# Substitutions in a minibinder against a thioredoxin family protein

The target was a thioredoxin family protein from a Lentisphaerota bacterium.

Target sequence: MKNIIWALLALFCVFIAHDSNAADKKAVLKKQKIEQNKSVKWHSDLNSALKEAQATQRQILLLATGSDWCPPCMNLEKKVLSHKDFAKLANENLVLLKADFPRRRAQSESEKSAAQEIVKKYSVEGFPTVYLLTPDGKVLDKKVGFGGKSDPESYLKRFKGFKKK

Starting binder sequence: EEELTEEEKKEMEEIMKEIFKNPGFPGPDNPMDEKDMKKLIKLAKKSPKVFKKMWEKMLKEAAKDPKFTEFSRENLQGYAEYFLEEAEQ

All structures here were modeled, so every effect on binding should be read as a prediction, not a measurement.

## 1. D65S

D65S was predicted to stabilize the complex. Neither Asp nor Ser at this binder loop position touched the target consistently. Elsewhere, binder Glu74 gained a hydrogen bond to the backbone of target Gly147, so the benefit may have been indirect. This design became the parent.

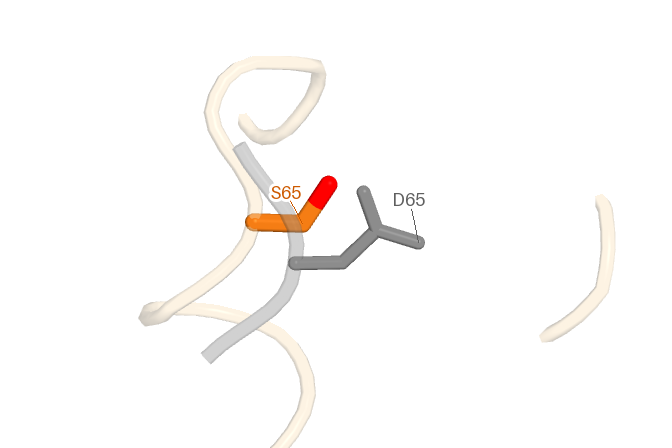
Close-up of D65S, with the old side chain gray and the new one orange; target residues, blue in these views, are too distant to appear. Each close-up shows one of several predicted models, with close polar atoms joined by dashes; the text goes by what most predictions agree on, which may be fewer bonds.

## 2. G78M

The model predicted that G78M would greatly destabilize the complex. In the parent, Gly78 in binder helix 4 made a backbone hydrogen bond to target Asn75. With Met, the binder could not be placed reliably. Glycine lets a helix approach its partner closely, and a long side chain probably did not fit. Gly78 stayed.

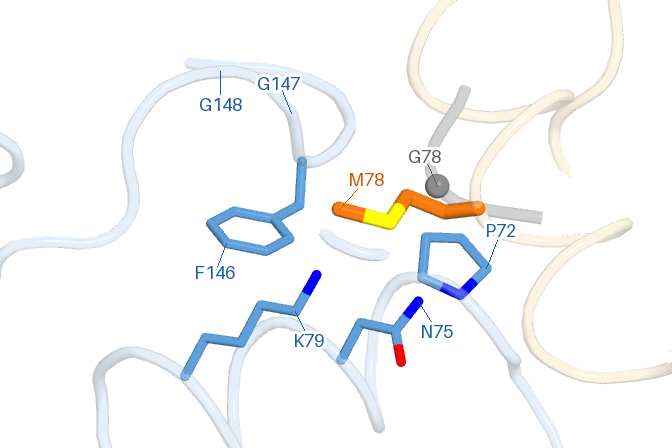
G78M with target Pro72, Asn75, Lys79 and Phe146 to Gly148.

## 3. M37L

A less stable complex was predicted for M37L. Met37, in binder helix 2, had only grazed target Trp69, Pro71 and Met74. Leu packed against Pro71 alone, while binder Pro28 lost its contacts with target Phe101 and Arg103, and binder Glu74 left target Gly145. The branched side chain may have shifted the binder in a way that flexible Met did not. The parent was kept.

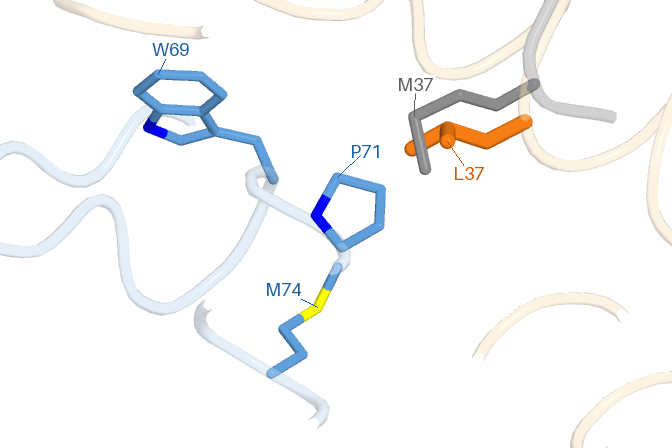
M37L with target Trp69, Pro71 and Met74.

## 4. F71L

F71L was expected to destabilize the complex. Phe71 in binder helix 4 lay against target Val144 and Gly145, whereas Leu reached only Val144. Binder Phe25 and Met32 gained packing, but binder Glu74 lost its contacts with target Gly145 and Gly147, and binder Asn75 lost its hydrogen bond to the backbone of target Phe127. Those losses may have outweighed the gains, and Leu was dropped.

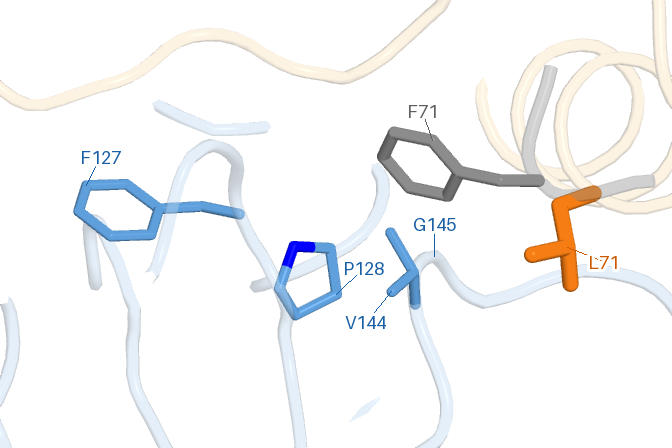
F71L with target Phe127, Pro128, Val144 and Gly145.

## 5. N75D

N75D was predicted to destabilize the complex severely. Binder Asn75, in helix 4, had packed against target Pro72 and hydrogen-bonded to the backbone of target Phe127 and Phe146. The Asp design had no dependable binding arrangement. Asp is similar in shape but cannot donate hydrogen bonds as the Asn amide does, and burying its charge was probably costly. Asn was retained.

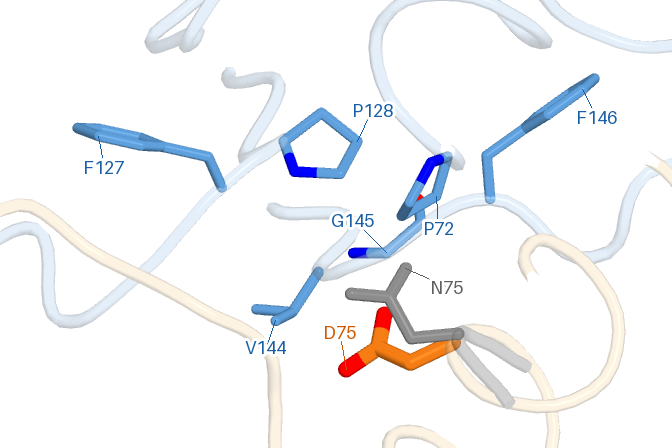
N75D with target Pro72, Phe127, Pro128 and Val144 to Phe146.

## 6. Y82W

With Y82W, the predicted stability of the complex fell. Both rings, projecting from binder helix 4, packed against target Pro71, Met74 and Asn75, but binder Pro28 lost its contact with target Phe101. The larger ring found no new partner and may have nudged the distant loop out of place. The parent kept Tyr.

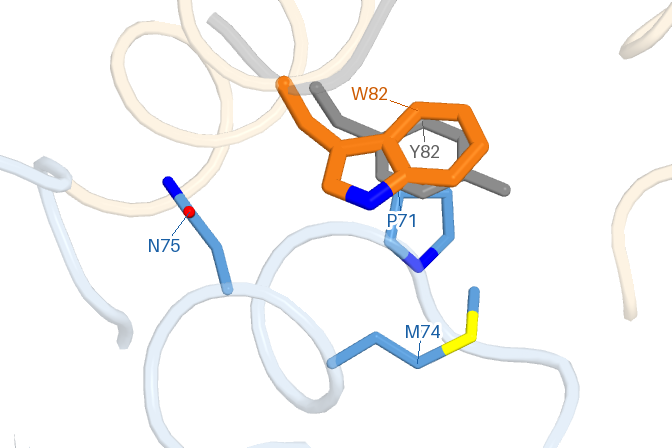
Y82W with target Pro71, Met74 and Asn75.

## 7. P31A

P31A left the predicted stability essentially unchanged. Ala in this binder loop touched target Trp69 and Arg103 just as Pro had, suggesting that the ring was dispensable. Binder Phe83 gained packing with target Pro71, while binder Glu74 lost its hydrogen bond to target Gly147. The substitution was not carried forward.

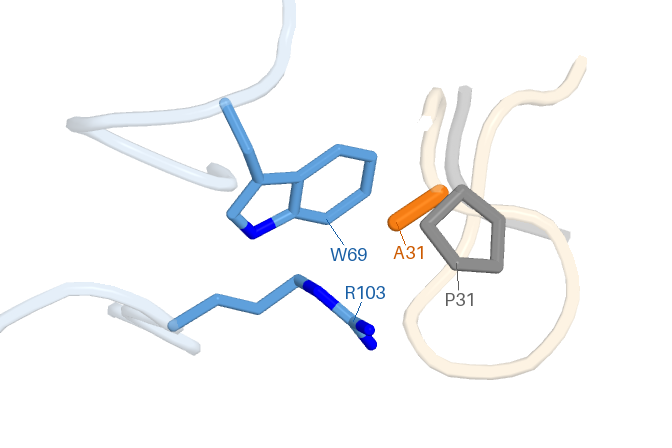
P31A with target Trp69 and Arg103.

## 8. E81D

Shortening an acidic side chain through E81D was predicted to destabilize the complex. Glu81 in binder helix 4 formed salt bridges with target Lys79 and Lys149. Asp instead hydrogen-bonded to the backbone of target Gly148, and the bond from binder Glu74 to target Gly147 disappeared. The charge apparently needed the reach of Glu, which was kept.

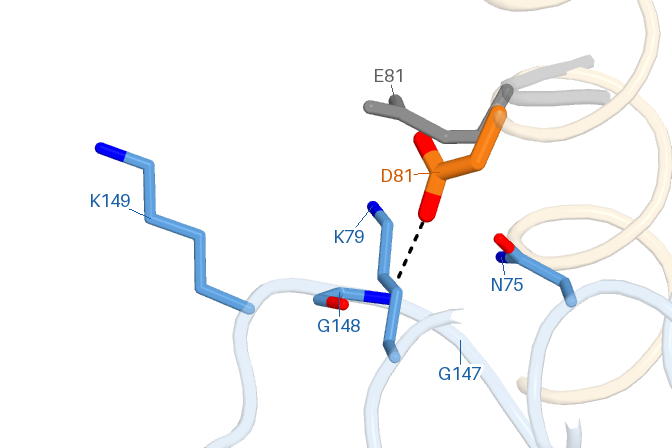
E81D with target Asn75, Lys79 and Gly147 to Lys149.

## 9. P26L and Y82F

Together, P26L and Y82F were predicted to destabilize the complex. In the binder loop, Leu26 kept Pro's contact with target Trp69 and its backbone hydrogen bond to target Phe127, but lost target Cys70. In helix 4, Phe82 lacked Tyr's hydroxyl and no longer reached target Asn75, although it still touched Pro71 and Met74. Either loss could have mattered, and neither substitution was adopted.

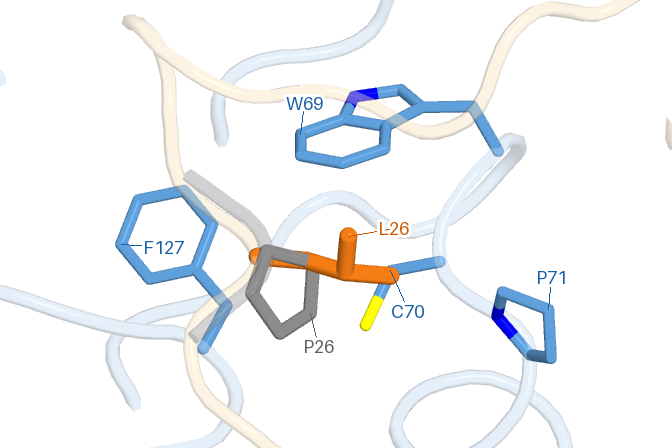
P26L with target Trp69, Cys70, Pro71 and Phe127.

## 10. E34T

For E34T, the prediction was a destabilized complex. Glu34 in binder helix 2 had packed against target Arg104 and formed a salt bridge with it. Short, neutral Thr cannot supply that charge pairing, a plausible cause, although the modeled placement was too uncertain to show new contacts. The parent stood.

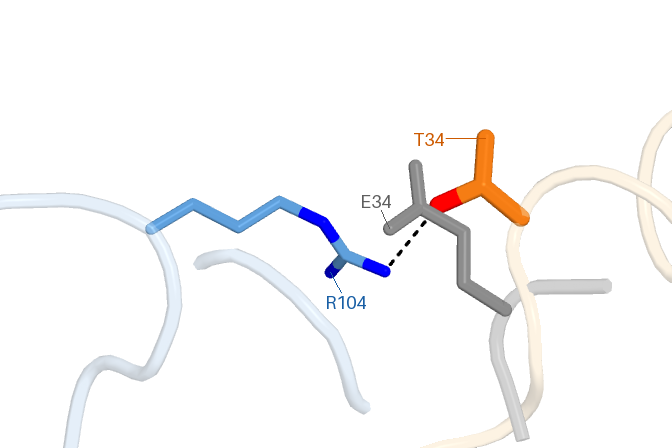
E34T with target Arg104.

## 11. E34P and Y79M

Combining E34P with Y79M was expected to destabilize the complex. Binder Pro34 still touched target Arg104, but without a salt bridge. Met79 in binder helix 4 preserved Tyr's packing against target Pro71 and Pro72. New contacts appeared, including a salt bridge from binder Glu86 to target Lys78, while binder Pro28 left target Phe101. Losing the charge at position 34 may have hurt again, but the two effects could not be separated. Both substitutions were discarded.

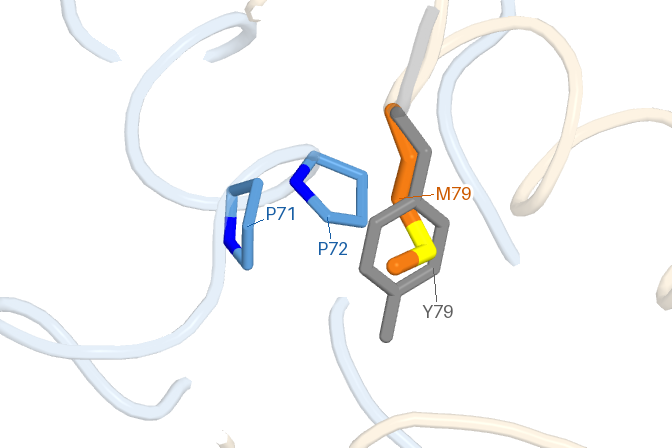
Y79M with target Pro71 and Pro72.

## 12. E85Q

E85Q lowered the predicted stability of the complex. Glu85 in binder helix 4 formed salt bridges with target Lys78 and Lys79, whereas Gln merely brushed those lysines and target Asn75. Binder Glu74 also lost its contacts with target Gly145 and Gly147. Because Gln and Glu are nearly the same size, the missing charge was the likely cause. Glu remained.

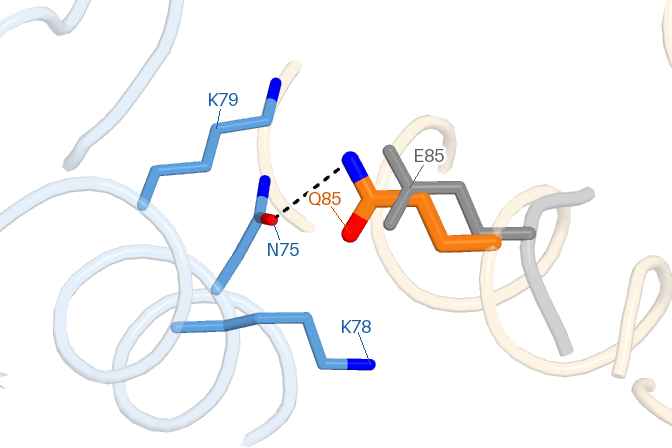
E85Q with target Asn75, Lys78 and Lys79.

## 13. F71A

F71A was predicted to stabilize the complex greatly. Like Leu earlier, binder Ala71 touched target Val144 but not Gly145, and binder Glu74 lost its contacts with target Gly145 and Gly147. This time, however, binder Asn75 kept its bond to target Phe127. Binder Phe25, Met32 and Met37 also gained packing against target Val144, Pro71 and Met74, respectively. A methyl group perhaps let the binder settle in a way that neither Phe nor Leu allowed. This design became the parent.

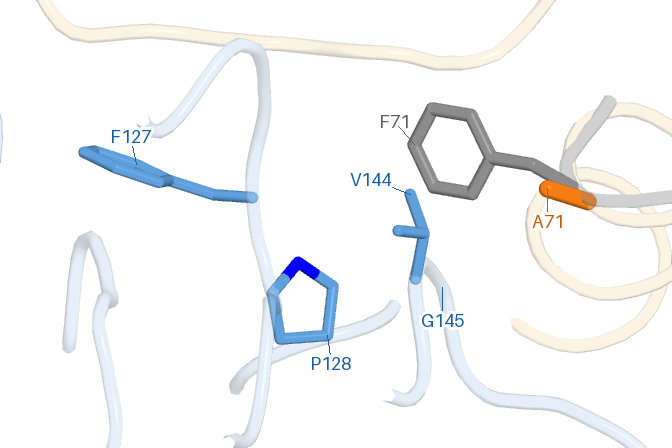
F71A with target Phe127, Pro128, Val144 and Gly145.

## 14. F25L and E74D

The pair F25L and E74D was predicted to stabilize the complex further. In the binder loop, Phe25 had packed against target Val144, while Leu only skimmed it and target Gly126. In helix 4, Asp74 kept Glu's packing against target Phe146 but lost the packing and backbone hydrogen bond with target Gly147. Binder Gly78 regained its bond to target Asn75, though binder Pro26, Gln77 and Glu81 lost contacts. These changes did not explain the gain, and neither substitution could be credited alone. Both entered the new parent.

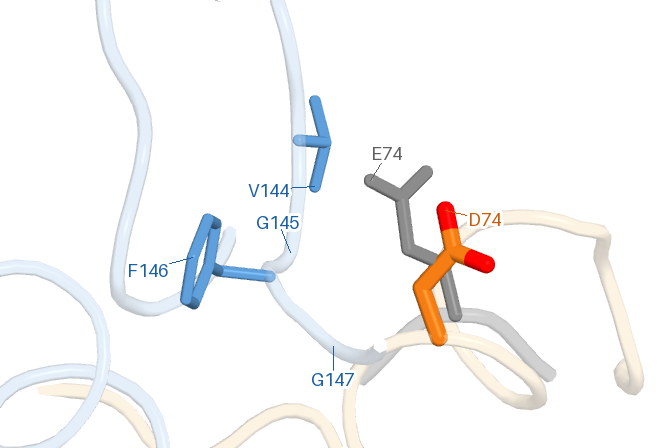
E74D with target Val144 to Gly147.

## 15. N30F and E34Y

When N30F was paired with E34Y, the model predicted destabilization. In the binder loop, Phe30 packed against target Trp69, which Asn had scarcely reached, and made a backbone hydrogen bond to target Arg103. Binder Tyr34 touched target Arg104 but gave up the salt bridge. Binder Met32 and Met37 made new contacts, but Pro31 left target Trp69 and Arg103, and Met32 left target Pro71. Either the lost charge or the rearranged loop could have been responsible. The parent was kept.

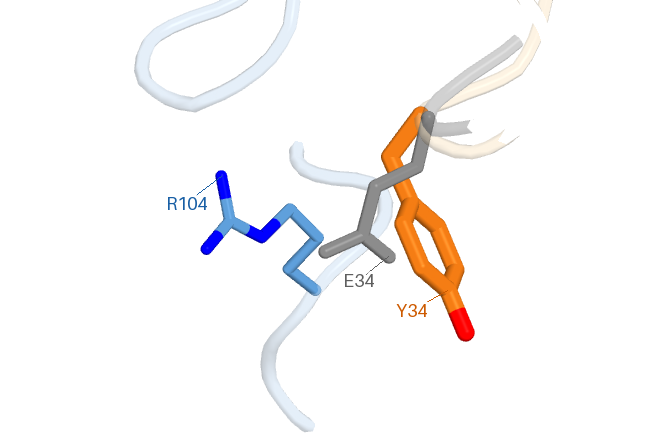
E34Y with target Arg104.

## The resulting binder

The best design was design 14, carrying F25L, D65S, F71A and E74D. Its interface was modeled with confidence, and its complex was predicted to be far more stable than the starting one.

Final binder sequence: EEELTEEEKKEMEEIMKEIFKNPGLPGPDNPMDEKDMKKLIKLAKKSPKVFKKMWEKMLKEAAKSPKFTEASRDNLQGYAEYFLEEAEQ

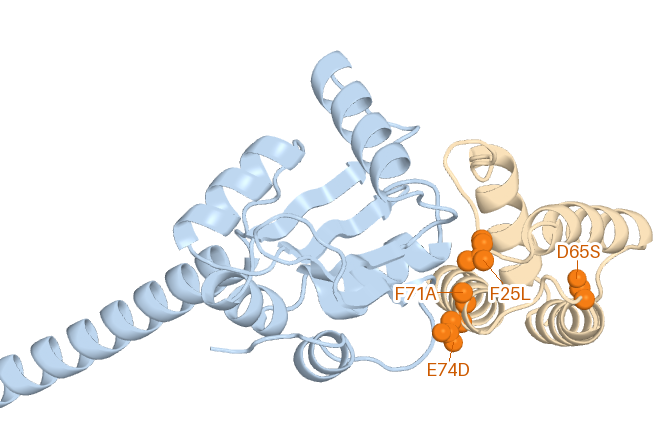
The whole final complex, with the target pale blue, the binder pale orange and the side chains that differ from the start shown as orange spheres.

## What this target wants from a binder

The predictions favored a close fit along binder helix 4: Ala71 beside target Val144, Gly78 beside target Asn75, and the neutral amide of binder Asn75 bonding to the backbone of target Phe127 and Phe146. Met at 78 and Asp at 75 were the substitutions most worth avoiding, and Phe and Leu at 71 both fared worse than Ala.

Nonpolar packing centered on target Trp69, Pro71, Pro72, Met74, Phe101 and Phe127, covered by binder Pro26, Pro28, Pro31, Met32, Met37, Tyr79, Tyr82 and Phe83. Binder position 31 tolerated Ala, but Leu at 37 and Trp at 82 were disfavored.

Finally, the predictions favored glutamates facing the target's positive charges: binder Glu34 with target Arg104, Glu81 with Lys79, and Glu85 with Lys78 and Lys79. Every design that shortened or neutralized one of these three was predicted to form a less stable complex, even when it gained contacts elsewhere.